# A helical minibinder against an HPt domain

The target, an HPt domain-containing protein from Pseudomonadota: MPERPTMTSVDGLPDLPGIDTADGLRRMLNKPALYEKILRDFHARLIDAPQVIRTMLAGGDFASAERQAHSAKGLAGTIGALDLQNAAMALEKVLHNGEMPSETVFARFDQELRTVIDGIAVGFDIGPSN

The starting binder, 94 residues long: SKEELIELLKKLKEQIEERFENDDDDFYDEVAELILKILEVLAEEFEKEGDEEAEEIFEDLIEFFEGVYKNNKKFSDALEKLIRKLDEYIAKLA

Co-folded model of the target and the binder:
Amino acid sequence: MPERPTMTSVDGLPDLPGIDTADGLRRMLNKPALYEKILRDFHARLIDAPQVIRTMLAGGDFASAERQAHSAKGLAGTIGALDLQNAAMALEKVLHNGEMPSETVFARFDQELRTVIDGIAVGFDIGPSN
Amino acid sequence: SKEELIELLKKLKEQIEERFENDDDDFYDEVAELILKILEVLAEEFEKEGDEEAEEIFEDLIEFFEGVYKNNKKFSDALEKLIRKLDEYIAKLA
């Protein structure tokens, strides 16, 4: 059972796998309601990103796939999802070169994103997450 | 209260400055959209509280940044202008 850091903050956020919520909350002005809205927006924007990227790559559209990885990198950093940010950056760099990402690079991005997305869905009871 | 609004504006300025320090031309559009979303949520919160002065400030910030962002080629210039606008409101309220 993880221990909560209850000494300096009021209860407000669920545990969010793959997200440093202290960092993300600080970036959102220490306002949990604002942070939740931004996290829900992240979920809505990126839930299909791996499938979208796979489709773009199957069609040879490396530029669009790179833009998707770029967006994921930027948004992940803002919400405090450092591991996802790094995975998105690695994917973006390969795509910038016009190269097909290795299975390892793509799977890392897919797994880190799924961890974050599923955590947000569970934490905020979004959609068919039941 | 006015003091709480000043502190909120100062915190917002600080977070924008941190994004400025982590300036990466790869983030410009997404960061601008995120900043606008934050301002919109804050304006809505003050509207629900009935704080017309605060709501108007955030609505003015939204309009200001939309104009600056859309009309500037350098994101850092747009952020610097937003920072100066925030300082103007902080000073006016003080």

The site was mostly helical. On the target, M28, L34, I38, L75 and T78 offered a largely nonpolar surface, bordered by basic R26, R27, K37 and R45. L29 and K31 sat in a loop, and H70, S71 and G74 lay along one helix. The binder met this surface with its first two helices and the loop between them.

All structures and binding outcomes here came from computation, not measurement. Each design was built on, and compared with, the best one so far, called the parent.

## The first helix and the connecting loop

The model suggested that Q15->W, in the binder's first helix, left affinity lower than before. Glutamine had lain against target R27, whereas tryptophan reached target M28 and T78. Binder L12 lost target L29, and the binder's loop lost its hold at G74 and a backbone hydrogen bond to H70, so the indole may have been accommodated at the expense of the fit elsewhere.

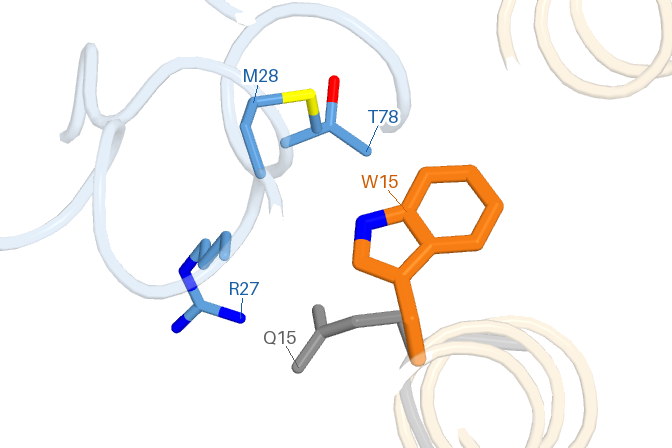
Q15->W near target R27, M28 and T78, with the old binder overlaid on the new pose, the old side chain gray, the new one orange and target residues blue. These views use one predicted model apiece and draw its polar contacts as dashes; only those that persist from model to model count as bonds in the text.

The design combining F27->H, L34->I and E45->P was predicted to bind more weakly than the parent. In the loop, histidine traded target K73 and G74 for R67 and H70. In the second helix, isoleucine kept target I38 and T78 and added L75, while proline gave up the salt bridge to target K31. Losing that charge pair and putting proline in a helix were plausible costs, though the three effects could not be separated.

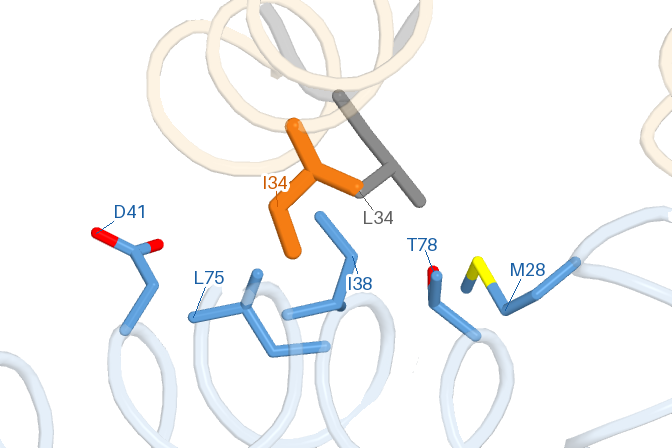
Binder L34->I among target M28, I38, D41, L75 and T78.

With Q15->A, F27->Y and E30->L together, the target was expected to be held more weakly. Alanine only grazed target R27, and tyrosine lay against R67 instead of K73 and G74. Leucine, in the second helix, kept target S71 and added L75, but this extra nonpolar contact was evidently not enough to carry the combination.

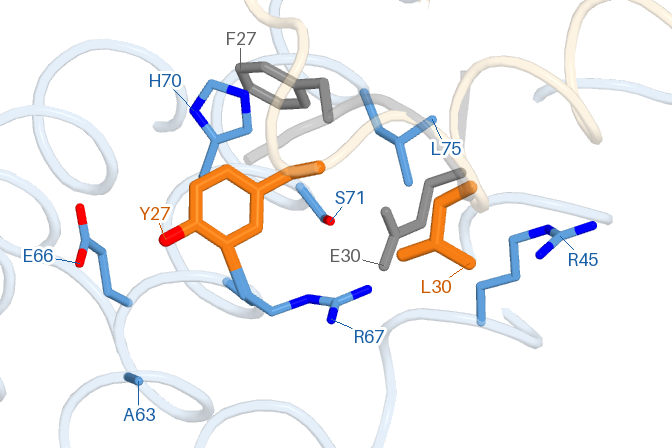
F27->Y and E30->L near target R67, H70, S71 and L75, with the old binder overlaid on the new pose.

L8->H, in the first helix, lowered the computed affinity. Leucine had covered both L29 and K31 in the target's loop. Histidine hydrogen-bonded to K31 but left L29, as did binder L12. I inferred that a polar contact was poor compensation for the lost hydrophobic cover.

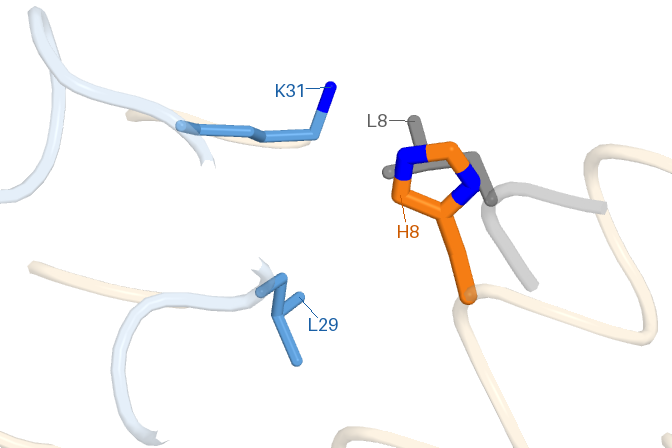
L8->H beside target L29 and K31.

The design carrying L8->N, F27->I and E30->L was predicted to bind far more weakly than the parent. The original residues had touched target L29 and K31, K73 and G74, and S71, respectively. No reliable pose emerged, so there were no new contacts to interpret and no way to single out a substitution.

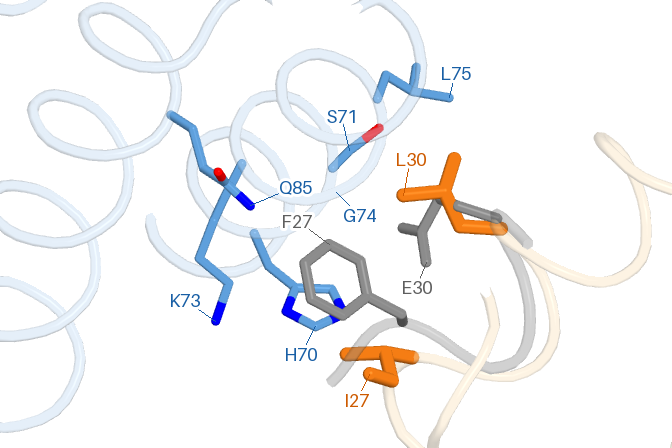
E30->L and F27->I laid onto the parent's pose, near target H70, S71, K73, G74 and L75.

## Around target S71 and L29

With E30->I alone, the modelled grip on the target was about equally tight. Isoleucine retained target S71 and reached L75, while the binder's loop lost its hydrogen bond to H70 and its contact with G74. Gains and losses may have cancelled, and the parent was kept.

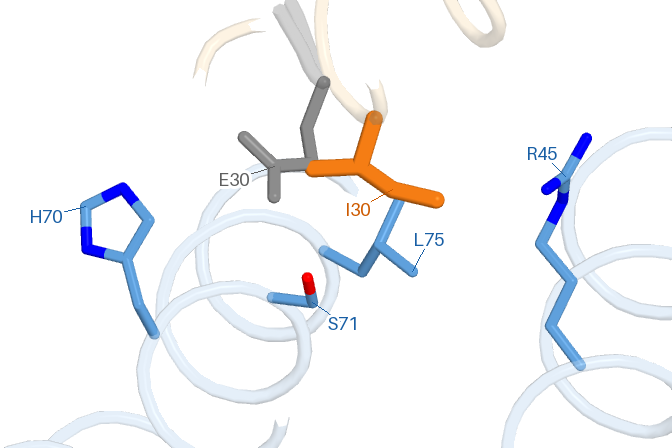
E30->I near target R45, H70, S71 and L75.

The model suggested that K11->V, D26->H and L42->E together reduced affinity. Valine, in the first helix, settled against target L29, which lysine had only brushed. Histidine in the loop lost most of the aspartate's contact with target H70. In the second helix, glutamate formed a salt bridge with target K31, where leucine had simply packed, and binder E45 switched from K31 to target K37. The new charge pair had thus only replaced an existing one.

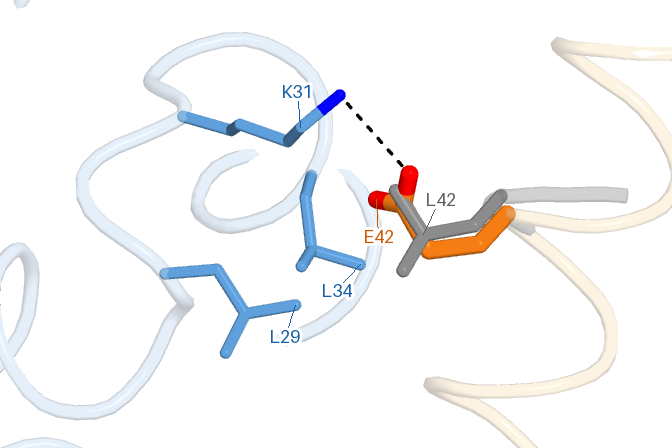
L42->E beside target L29, K31 and L34.

Q15->A on its own was expected to give far weaker binding than the parent. Alanine removed most of the side chain that had rested on target R27, and the complex could no longer be placed with confidence. Since tryptophan had also fared poorly, the position seemed to suit a medium-length polar residue. The contacts did not explain why the earlier combination containing this alanine had suffered less.

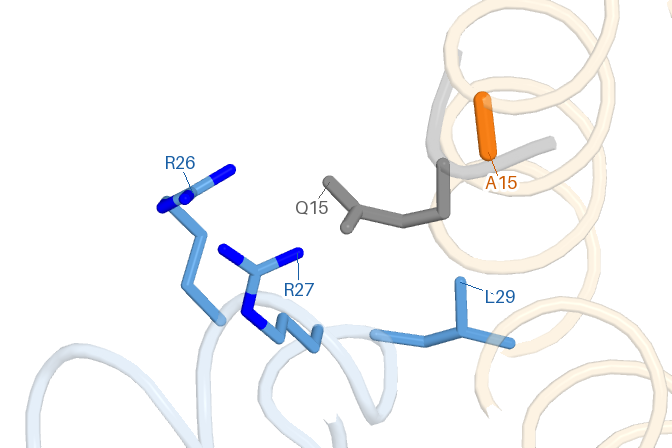
Q15->A laid onto the parent's pose, near target R26, R27 and L29.

With Y28->D in the binder's loop, the target was predicted to be held more tightly. Tyrosine had made no persistent contact, whereas aspartate hydrogen-bonded to both target H70 and S71. A short carboxylate apparently suited these adjacent polar residues well enough to outweigh the loss of binder D26's backbone bond to H70 and F27's contact with G74. This design became the parent.

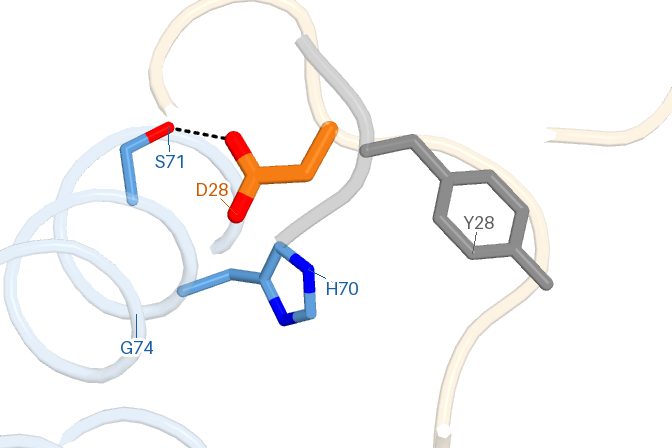
Y28->D near target H70, S71 and G74, with the old binder overlaid on the new pose.

## The second helix and the K31 edge

The calculation put affinity lower after binder L34->A. In this parent, the leucine spanned target I38, L75 and T78, while alanine scarcely reached L75 and R45. A methyl group presumably left the middle of the nonpolar patch underfilled.

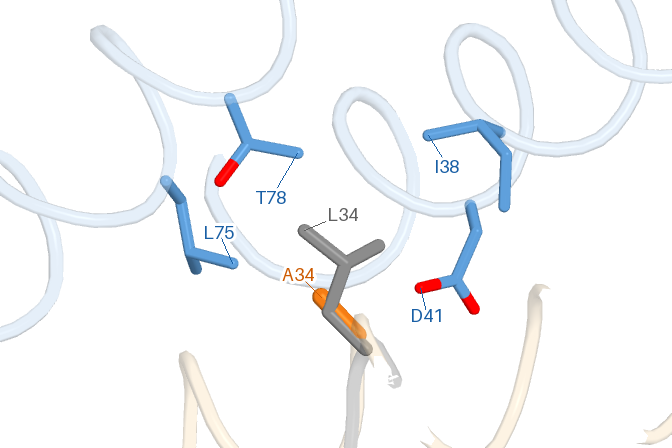
Binder L34->A among target I38, D41, L75 and T78.

The design with L8->D, K11->L and D28->Q was predicted to bind more weakly than the parent. Aspartate formed a salt bridge with target K31 but abandoned L29, which the new leucine picked up. Glutamine made no lasting contact, forfeiting the hydrogen bonds to target H70 and S71. This agreed with the earlier results at binder positions 8 and 28, without showing which mattered more.

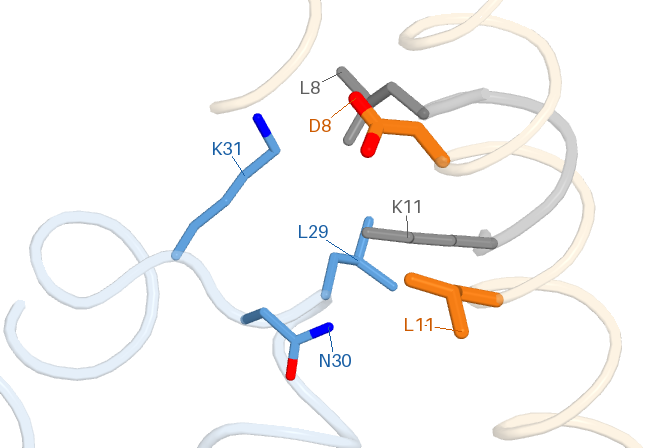
L8->D and K11->L beside target L29, N30 and K31.

With E33->A, in the second helix, the target was expected to be held about as tightly as before. The glutamate had paired with target R45 in the starting design, but in this parent it was only marginally in contact, as was alanine. Binder E30 now supplied that salt bridge, which probably left little to lose. The substitution was not kept.

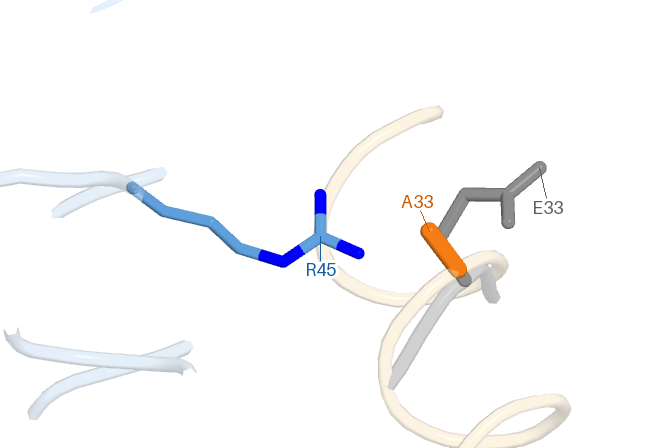
E33->A near target R45.

The model suggested that binder E45->K left affinity far lower than before. A salt bridge to target K31 became a close approach between two lysines. Turning attraction into repulsion was the likely cause, and the single substitution pointed to a real preference in the model for an acid here.

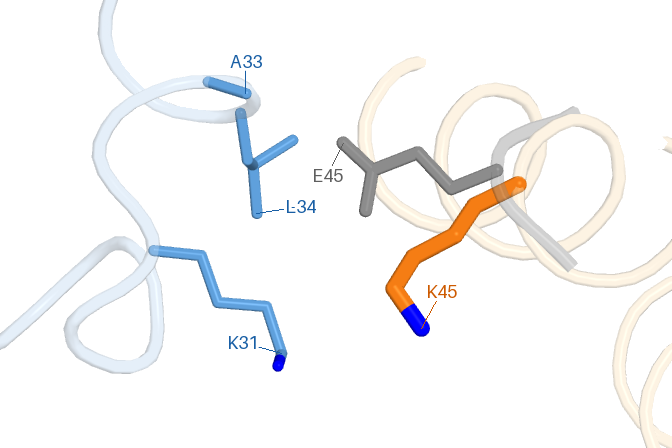
Binder E45->K near target K31, A33 and L34.

The design combining L8->I, V31->A and L42->I was expected to bind far more weakly than the parent. Binder I8 kept target K31 but lost L29, alanine in the second helix lost target G74, and binder I42 touched target L34 in place of K31. Binder D28 also lost its hydrogen bond to H70, and E30 its salt bridge to R45. All three substitutions preserved nonpolar character, so shape and reach probably mattered, though their shares were unknown.

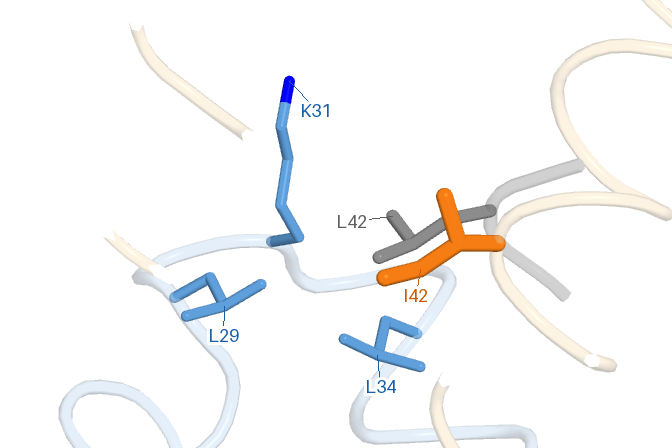
L42->I beside target L29, K31 and L34.

## The helices flanking the loop

With E4->A, R19->N and V31->L, the modelled hold on the target was tighter. Binder position 4 made no regular contact before or after. Arginine, in the first helix, had only skimmed target T78, whereas asparagine rested against T78 and R27 and hydrogen-bonded to R27. Leucine kept target G74 and extended to L75. Removing a positive charge near R27 and filling more of the nonpolar patch were both plausible benefits, but neither was tested alone. All three substitutions passed into the new parent.

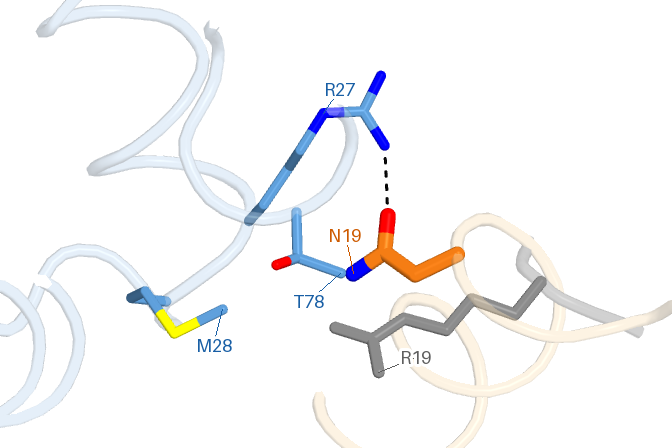
R19->N near target R27, M28 and T78.

N22->H, in the binder's loop, left the computed affinity about where it was. Neither side chain engaged the target consistently, which probably explained the indifference, and the parent stood.

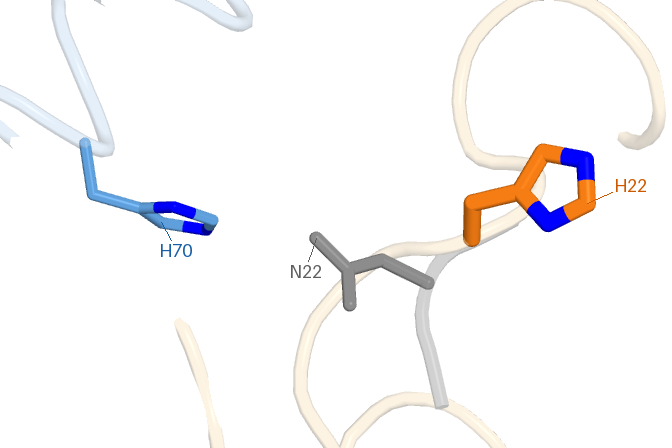
N22->H with target H70.

The design with E21->G, E30->D and K37->I was predicted to bind on par with the parent. Position 21, in the loop, stayed clear of the target, and the shorter acid at 30 preserved the R45 salt bridge and the S71 contact. Binder I37, in the second helix, added target K37 and D41 to the lysine's contact with target I38. Meanwhile, binder D28 lost its bond to H70 and binder I38 lost target I38. The exchanges may have balanced, and none was carried forward.

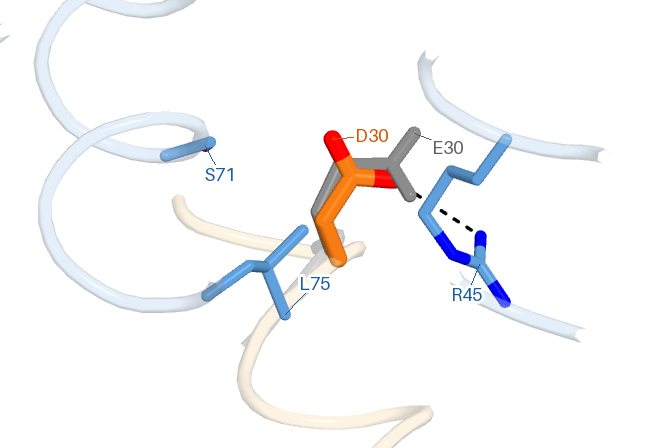
E30->D near target R45, S71 and L75.

## What this target wants from a binder

The best design carried E4->A, R19->N, Y28->D and V31->L. Its interface was modelled with confidence, and its predicted binding was far better than that of the starting design.

Its sequence: SKEALIELLKKLKEQIEENFENDDDDFDDELAELILKILEVLAEEFEKEGDEEAEEIFEDLIEFFEGVYKNNKKFSDALEKLIRKLDEYIAKLA

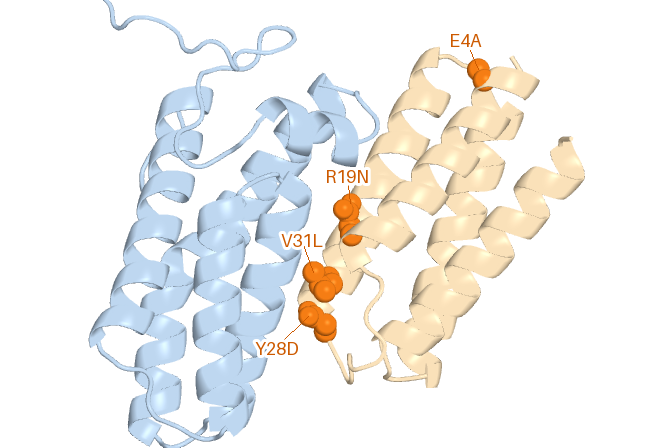
The whole final complex, with the target pale blue, the binder pale orange and side chains that differ from the start shown as orange spheres.

The predictions favored a well-filled nonpolar center. Binder L34 covered target I38, L75 and T78, and L31 lay over G74 and L75, while binder I38, V41 and L42 continued the surface toward target M28, L34 and L29. Leucine was also preferred at binder position 8, where every design that replaced it fared worse, although it made no steady contact in the final model.

Around that center, the predictions favored polar side chains of the appropriate length and charge. Binder D28 hydrogen-bonded to target H70 and S71, Q15 and N19 lay against R27, and E45 paired with K31. Binder E18, E30 and E44 met target R26 and R27, R45, and K37, respectively, though position 30 tolerated other residues, and the tested changes at 22 and 33 made little difference.

The changes to avoid, by these predictions, were a positive charge facing target K31, alanine or tryptophan at binder position 15, alanine at binder position 34, and polar contacts gained by giving up packing on target L29.